The target was DNA ligase from an Actinomycetes bacterium.

Target sequence: MTEDKPAHEGEQLFTGLTFVLTGTLVDMTRADATALIEALGGKVSGSVSKKTSYVVAGAEAGSKLEKARQLGVAILTEDQFKELAKK

Starting antibody Fv, numbered sequentially along each chain: VH: QVQLVQSGAEVKKPGASVKVSCKASGYSVIFYKISWVRQAPGQGIEWMGWIEPFNGQTNYAQKVQGRVTMTTDRSTSTAYMDLRSLRSDDTAVYYCARDLLITDPSLEDLYGLAVWGQGTTVTVSS VL: DVVMTQSPLSLPVTLGQPASISCRSSQSVLADDGDNYLNWFQQRPGQSPRRLIYKASNRSSGVPDRFSGSGSGTDFTLKISRVEAEDVGFYYCMQDLYATPTFGGGTKVEIK

Computed backbone of the complex, before any changes:
Amino acid sequence: MTEDKPAHEGEQLFTGLTFVLTGTLVDMTRADATALIEALGGKVSGSVSKKTSYVVAGAEAGSKLEKARQLGVAILTEDQFKELAKK
Amino acid sequence: QVQLVQSGAEVKKPGASVKVSCKASGYSVIFYKISWVRQAPGQGIEWMGWIEPFNGQTNYAQKVQGRVTMTTDRSTSTAYMDLRSLRSDDTAVYYCARDLLITDPSLEDLYGLAVWGQGTTVTVSS
Amino acid sequence: DVVMTQSPLSLPVTLGQPASISCRSSQSVLADDGDNYLNWFQQRPGQSPRRLIYKASNRSSGVPDRFSGSGSGTDFTLKISRVEAEDVGFYYCMQDLYATPTFGGGTKVEIK
Repeated sequence: MTEDKPAHEGEQLFTGLTFVLTGTLVDMTRADATALIEALGGKVSGSVSKKTSYVVAGAEAGSKLEKARQLGVAILTEDQFKELAKK
Repeated sequence: QVQLVQSGAEVKKPGASVKVSCKASGYSVIFYKISWVRQAPGQGIEWMGWIEPFNGQTNYAQKVQGRVTMTTDRSTSTAYMDLRSLRSDDTAVYYCARDLLITDPSLEDLYGLAVWGQGTTVTVSS
Repeated sequence: DVVMTQSPLSLPVTLGQPASISCRSSQSVLADDGDNYLNWFQQRPGQSPRRLIYKASNRSSGVPDRFSGSGSGTDFTLKISRVEAEDVGFYYCMQDLYATPTFGGGTKVEIK
């Protein structure tokens, strides 16, 4: 085994994480959430895959939420996402 | 160096509970899920569930749904698996194994339960 | 749940000879991203499982090149080109594409 810890040494909080946003968020737009994720070093993808780190699910989340359940991708509420973004 | 170190062997009577710990070192636990699997003597490997350590989300195998609780303590980097209402067919070696959340091409060899604990033997007998 | 079927269940081999283990899944484990989420594990007597192969054909770090994996979709093969004494033990395939990872029943490799 050659891997050790992921690089996290004062780097951005979401480095290495891929998010999918689905549904309608209450406290921010999806554009705001995307900007926040990217400012913290993360990536936003338009579709859910096995390589997705988190799906952030707002109100009326549809087929992306079902895909996350099918593939076992972790699902965050908007509040849980905000808590994750605080460090 | 990444390690998962589990608690010691347990002998239990039917109807009791067991709580196995899995202490992680050498990585940030917030970006990984912990899976639990078990292997009865002379048998194959059965997945029991995973826990996501940030929000505590779990996914349990149907066979143990209702009898298992998985938790984490981020302050000690420790995951726990609590199995209740033990039966003799719960006798097994229990393993924790790490599952990667990070999308990083340089870490592709960390997917698929690449890092395992040493195992914890749980014996359920009257 | 995806059923993983291994064959053979017992594989007696002569030292230095090749060995081949088959794994078939009841559903395709080829994901939309083009990867097959199929892993192979070795479990030596008294030890934790050790991953040999990930994503069908990639050797894990530290795994000798006599181990190779192949296949796609529903049919997969683990090969040992020249069996050594230390290769004795059980071998398991596992899919982790879907929410519930599932293992094959295992193949016992032993020296005859």

All structures and effects on binding described here were computed, not measured.

## Variant 1

Light-chain D33Q ranked about level with the parent sequence, the best design so far. Both the aspartate and the glutamine only grazed target K51, with the glutamine also brushing target S49 and K50. This suggested that the charge contributed little, and the change was not kept.

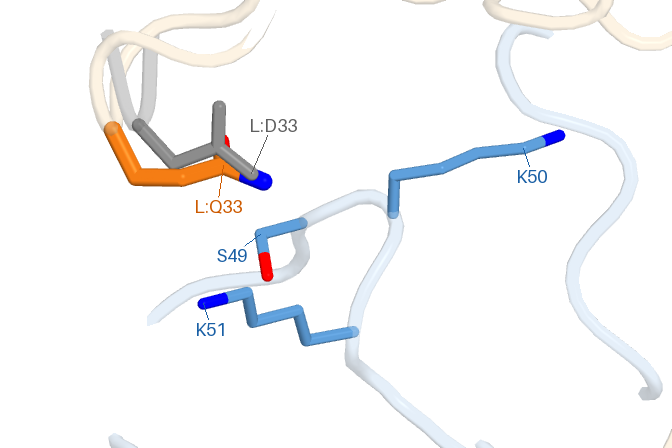
Light-chain D33Q is shown with the old side chain in gray, the new one in orange, and target S49, K50 and K51 in blue. Here and below, any dashes link polar atoms that lie close in one sampled model; the text goes by what most predictions agree on, which may be fewer bonds.

## Variant 2

Heavy-chain E52M + L110N with light-chain L97E + A99W ranked far lower and was dropped. In the parent sequence, heavy-chain E52 hydrogen-bonded to target Y54, heavy-chain L110 lay against target E3, and light-chain L97 and A99 made backbone hydrogen bonds to target K50 and Q70. The variant could not be placed reliably on the target, so no single change could be blamed.

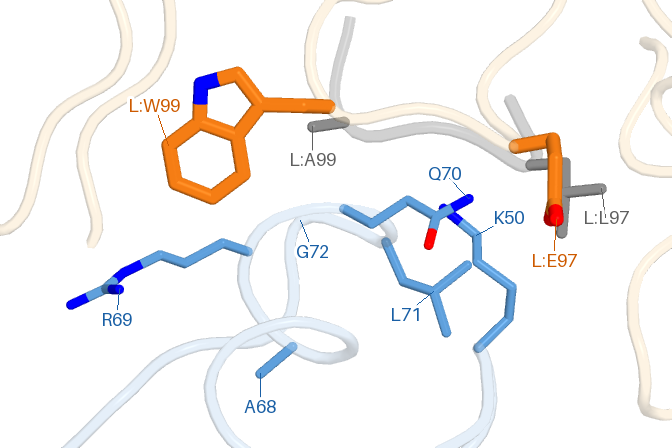
Light-chain L97E + A99W is shown with target K50, Q70, L71 and G72.

## Variant 3

Heavy-chain F54Y made little difference to the prediction and was not kept. The phenylalanine had rested against target E83 and L84, whereas the tyrosine met target L17, Y54 and L84. Either ring apparently suited this largely hydrophobic surface.

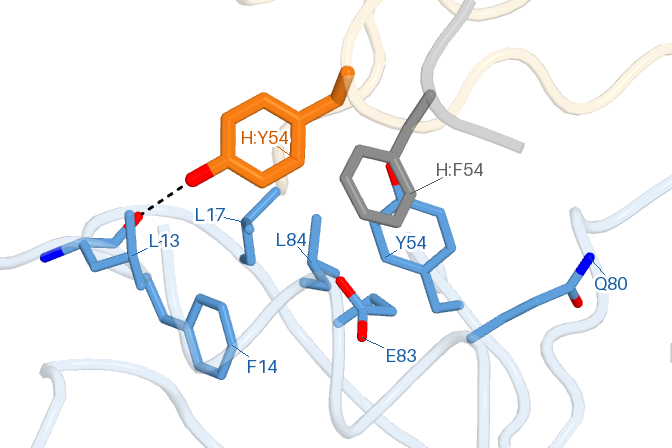
Heavy-chain F54Y appears with target L17, Y54, E83 and L84.

## Variant 4

Heavy-chain F31K was predicted to bind more tightly and entered the parent sequence. This CDR-H1 position traded a nonpolar contact with target L17 for a hydrogen bond to the backbone of target T15. Loops often expose backbone carbonyls, and a long, flexible donor such as lysine may have suited this one better than a ring.

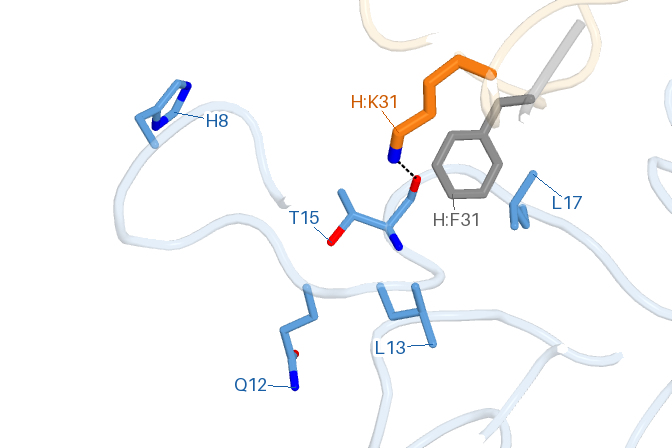
Heavy-chain F31K is shown with target L13, T15 and L17.

## Variant 5

Light-chain D32L was predicted to bind more weakly and was discarded. The CDR-L1 aspartate had formed a salt bridge with target K67, while leucine found no lasting contact. Losing the charge pair was the likely cost, despite new heavy-chain contacts with target G72.

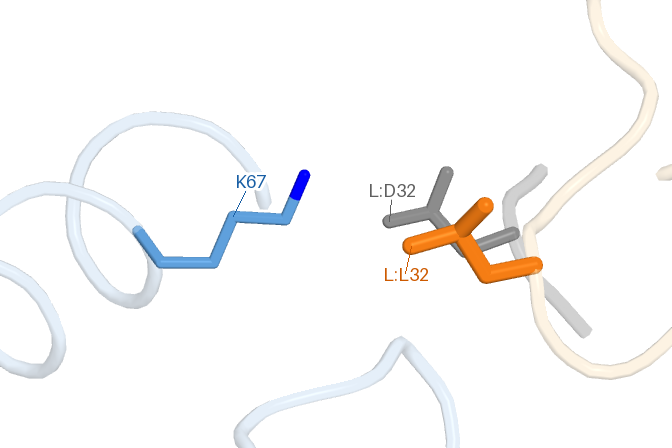
Light-chain D32L appears with target K67.

## Variant 6

Heavy-chain L101D came out behind in the prediction and was dropped. The CDR-H3 leucine had nestled against target L17, S53 and Y54, with a backbone hydrogen bond to that serine. Aspartate held none of these, the antibody shifted, and heavy-chain I102 and T103 lost their hold on target G16. A carboxylate is costly to strip of water, which probably made it a poor match for this patch.

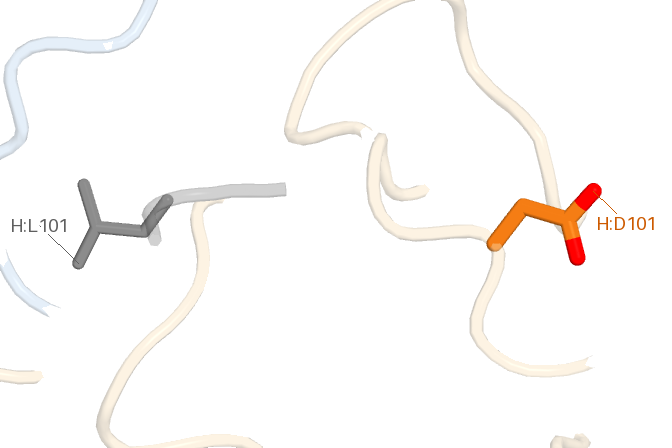
Heavy-chain L101D is shown with the old binder laid onto the new pose.

## Variant 7

Heavy-chain S28W + F54M + L101S + T103D ranked far lower and was discarded. On the heavy chain, W28 only skimmed target E11, and M54 still reached target L84. Heavy-chain S101 lost the leucine's contacts, and D103 lost the threonine's hydrogen bonds to target G16, T18 and K51. The pose also moved. Damage to CDR-H3 was a plausible cause, though the changes were not separated.

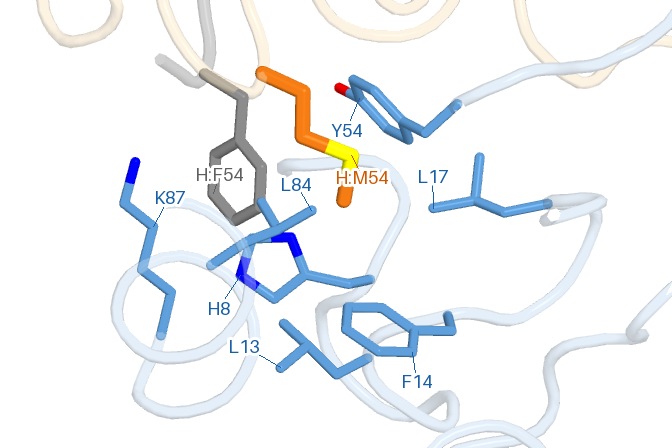
Heavy-chain F54M appears with target L17, L84 and K87.

## Variant 8

Heavy-chain L101Y ranked about the same, so leucine stayed. Tyrosine preserved the contacts with target L17 and S53, including the backbone hydrogen bond, and added a hydrogen bond to target Y54. The site seemed to have room for a ring without rewarding it.

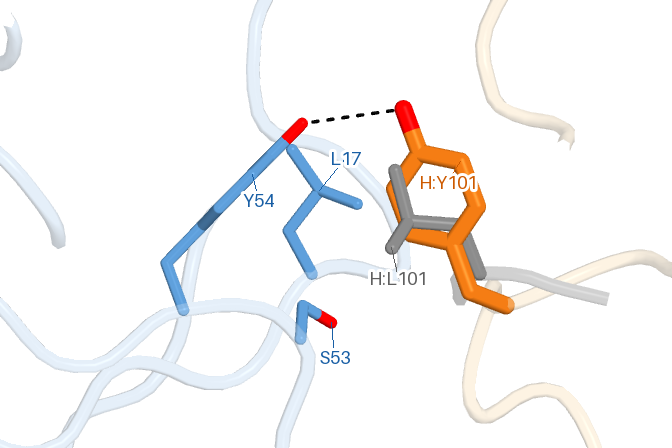
Heavy-chain L101Y is shown with target L17, S53 and Y54.

## Variant 9

Heavy-chain L101V came out roughly even in the prediction and was not adopted. Valine still sat against target S53 and Y54, but lacked leucine's contact with target L17 and its backbone hydrogen bond. Together with the tyrosine and aspartate results, this suggested that nonpolar surface mattered more here than exact shape.

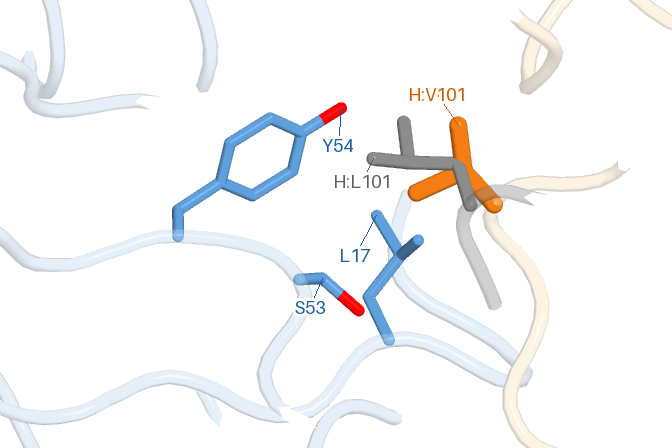
Heavy-chain L101V appears with target L17, S53 and Y54.

## Variant 10

Heavy-chain Y27F + N55R + T103F with light-chain D33Q ranked lower and was dropped. Heavy-chain R55 made fuller contact with target L76 and Q80, while heavy-chain F27 and light-chain Q33 only brushed the target. Heavy-chain F103 leaned on target K51 but lost the threonine's hydrogen bonds. That loss was a reasonable suspect, although T103F was never tested alone.

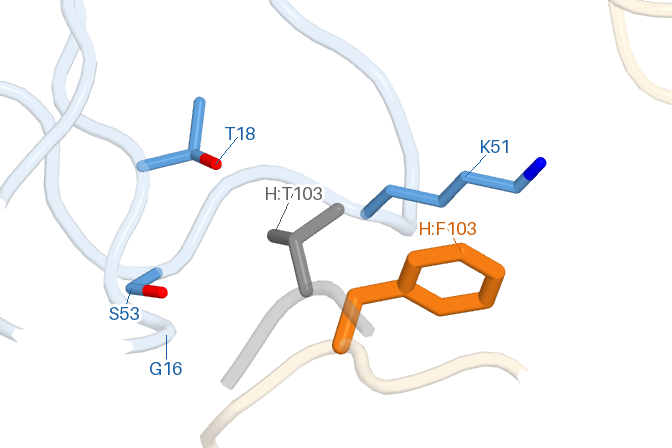
Heavy-chain T103F is shown with target G16, T18, K51 and S53.

## Variant 11

Light-chain A99L was predicted to bind far more weakly, so alanine stayed. This CDR-L3 position kept its backbone hydrogen bond with target Q70 and gained contact with target G72, while heavy-chain W50 lost contact with target A74. These small differences did not explain so large a drop.

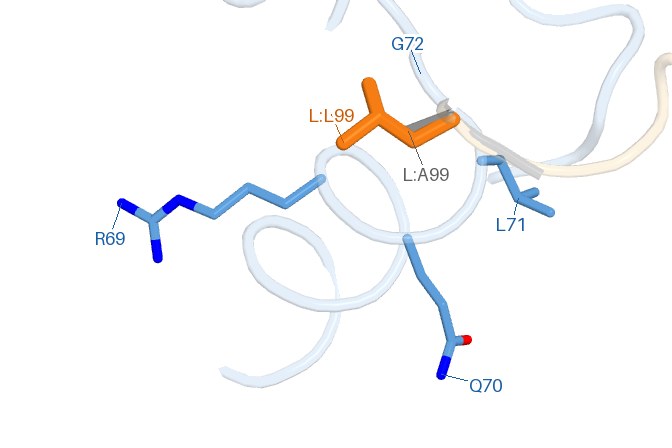
Light-chain A99L appears with target R69, Q70, L71 and G72.

## Variant 12

Heavy-chain G26T left the ranking essentially unchanged and was not kept. Glycine had made no stable contact, and threonine only grazed target D4, consistent with a position at the rim. A new salt bridge between heavy-chain R98 and target E3 came with no net gain.

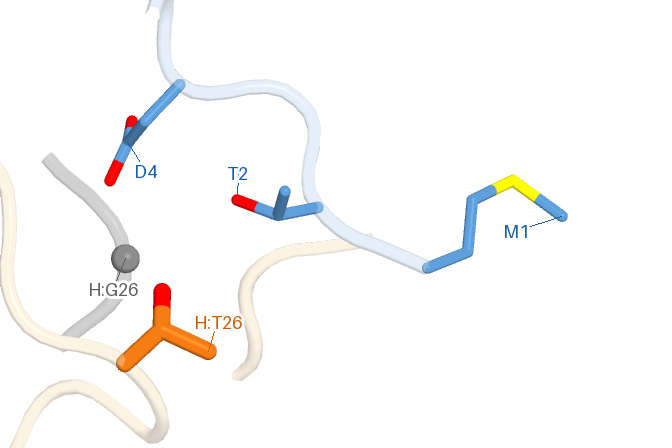
Heavy-chain G26T is shown with target M1, T2 and D4.

## Variant 13

Heavy-chain P53A came out ahead in the prediction and joined F31K in the parent sequence. Neither residue made lasting contact with the target. However, neighbouring heavy-chain F54 gained a backbone hydrogen bond to target K87, and light-chain Y98 settled against target Q70. Proline restricts the backbone, so its removal may have let CDR-H2 adjust. Both contacts had also appeared in variants that did not improve, leaving the explanation uncertain.

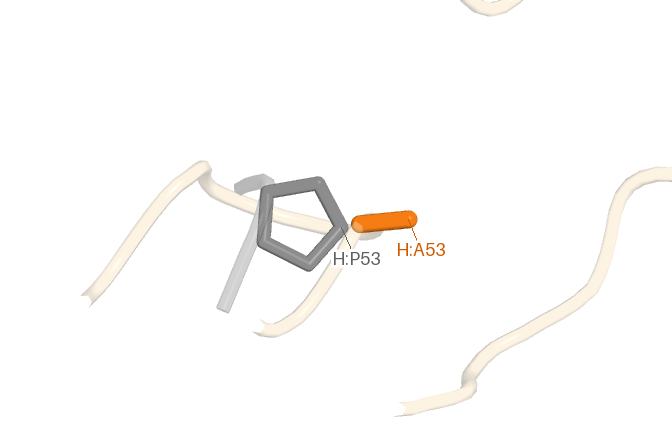
Heavy-chain P53A is shown in close-up.

## Variant 14

Heavy-chain Y27F + S28N + K31F with light-chain Y37D fell far behind in the prediction and was discarded. Heavy-chain positions 27 and 28 remained peripheral. Heavy-chain K31 had hydrogen-bonded to the backbone of target L13 and T15, whereas phenylalanine lay against target H8. Light-chain D37 retained little of the tyrosine's contact with target K50, even though it offered an opposite charge, and the pose shifted. Undoing the earlier gain at heavy-chain position 31 probably contributed.

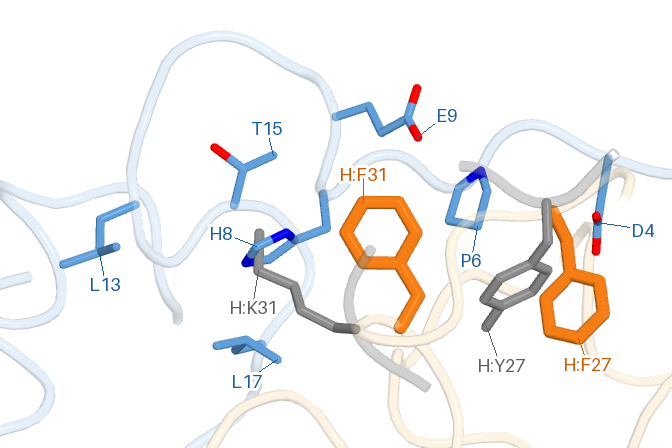
Heavy-chain Y27F + K31F appears with target D4, H8, L13, T15 and L17.

## Variant 15

Heavy-chain G26F + L101K + I102L with light-chain D32W ranked far lower and was dropped. Heavy-chain F26 hardly reached the target, and L102 kept the contact with target G16. Heavy-chain K101 hydrogen-bonded to target S53 and Y54 but gave up leucine's nonpolar contacts, while light-chain W32 lost the salt bridge to target K67. The antibody moved, and heavy-chain K31 lost its hydrogen bonds. The losses echoed variants 5 and 6, but each change's share was unknown.

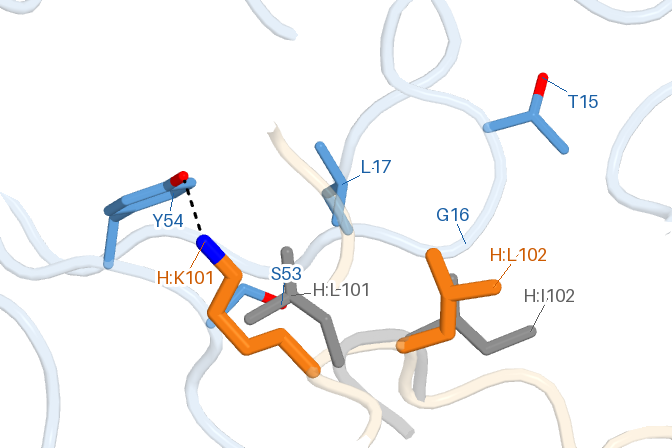
Heavy-chain L101K + I102L is shown with target G16, L17, S53 and Y54.

## Variant 16

Heavy-chain F54G was predicted to bind more weakly, and the parent sequence stood. The ring had covered target L13, F14, L17, Y54 and L84, while glycine retained only the backbone hydrogen bond to target K87. Heavy-chain I30 picked up contact with target L84, apparently too little to make up for uncovering this hydrophobic patch.

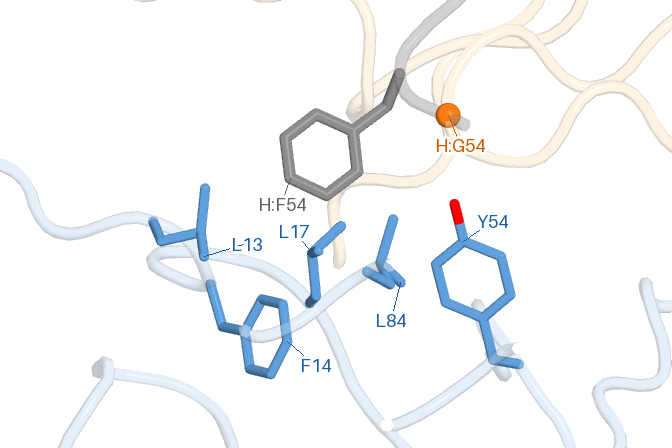
Heavy-chain F54G appears with target L13, F14, L17, Y54 and L84.

## Variant 17

Heavy-chain E52M + F54G with light-chain L97A + Y98N ranked higher, and all four changes entered the parent sequence. Heavy-chain position 52 exchanged its hydrogen bond to target Y54 for nonpolar contact with target A74. Heavy-chain G54 only skimmed the surface, and the two light-chain positions loosened their contacts with target K50, Q70 and L71.

The pose shifted, and heavy-chain I30 gained contacts with target L13 and F14 and a backbone hydrogen bond to target Y54. The isoleucine seemed to take over the patch vacated by the ring, which could explain why F54G was tolerated here but costly alone. No single change could be given the credit.

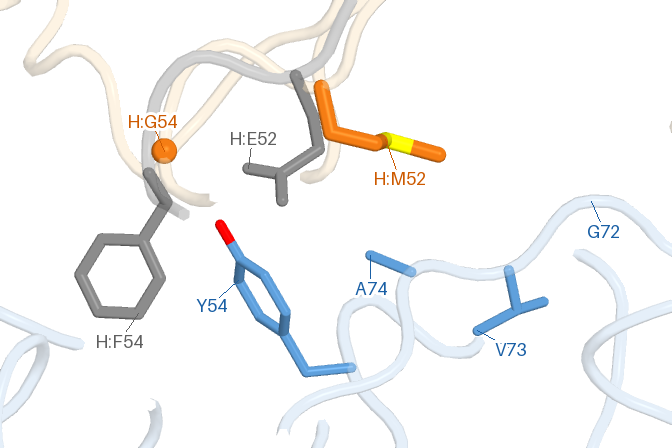
Heavy-chain E52M + F54G is shown with target Y54, G72, V73 and A74, with the old binder laid onto the new pose.

## Variant 18

Heavy-chain K31Q + L113F with light-chain D96N + N98Y came out far behind in the prediction and was discarded. Heavy-chain Q31 lost the lysine's hydrogen bond to target T15 and its contact with target L17, while heavy-chain position 113 still made no stable contact. Light-chain N96 kept the backbone hydrogen bond to target K50, and light-chain position 98 remained marginal. Losing the lysine was the most visible cost, but indirect effects of the other changes could not be excluded.

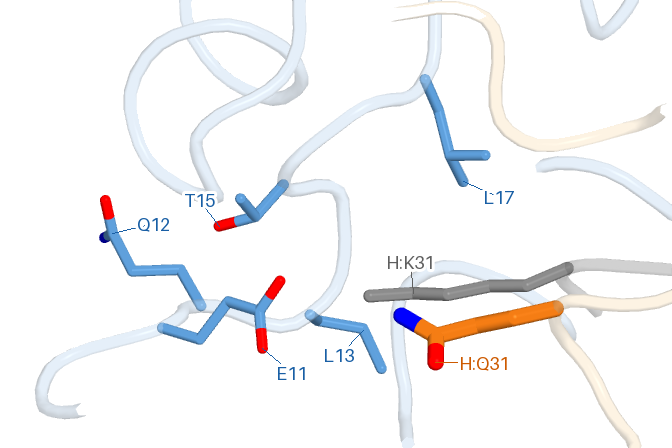
Heavy-chain K31Q appears with target L13, T15 and L17.

## The final design

The best design was variant 17, which ranked far higher than the start and had a confidently predicted interface. It carried heavy-chain F31K + E52M + P53A + F54G and light-chain L97A + Y98N.

Final sequence: VH: QVQLVQSGAEVKKPGASVKVSCKASGYSVIKYKISWVRQAPGQGIEWMGWIMAGNGQTNYAQKVQGRVTMTTDRSTSTAYMDLRSLRSDDTAVYYCARDLLITDPSLEDLYGLAVWGQGTTVTVSS VL: DVVMTQSPLSLPVTLGQPASISCRSSQSVLADDGDNYLNWFQQRPGQSPRRLIYKASNRSSGVPDRFSGSGSGTDFTLKISRVEAEDVGFYYCMQDANATPTFGGGTKVEIK

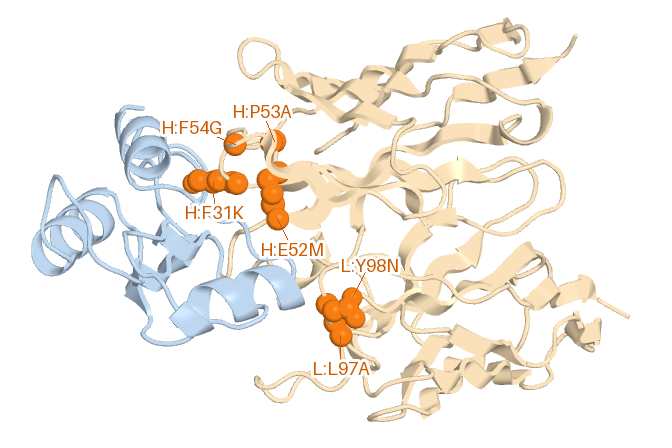
The final complex is shown with the target in pale blue, the binder in pale orange, and side chains that differ from the start as orange spheres.

On the heavy chain, the predictions favored lysine at position 31, donating a hydrogen bond to the backbone of target T15, and alanine over proline at 53. They also favored hydrophobic cover for target L13, F14, L17 and L84, supplied by heavy-chain F54 or, in the final pose, I30. Heavy-chain position 101 accepted leucine, valine or tyrosine beside target S53 and Y54. Heavy-chain T103, hydrogen-bonded to target G16, appeared worth keeping, though it was only replaced alongside other changes.

On the light chain, the predictions favored aspartate at position 32 opposite target K67, and a small alanine at 99 beside target Q70. Light-chain D35 paired with target K51, and light-chain Y37 and D96 held target K50, although none was tested alone.

The changes to avoid were those that put a charge at heavy-chain 101, removed the acid at light-chain 32, enlarged light-chain 99 to leucine, or uncovered the target's hydrophobic patch without another side chain taking over.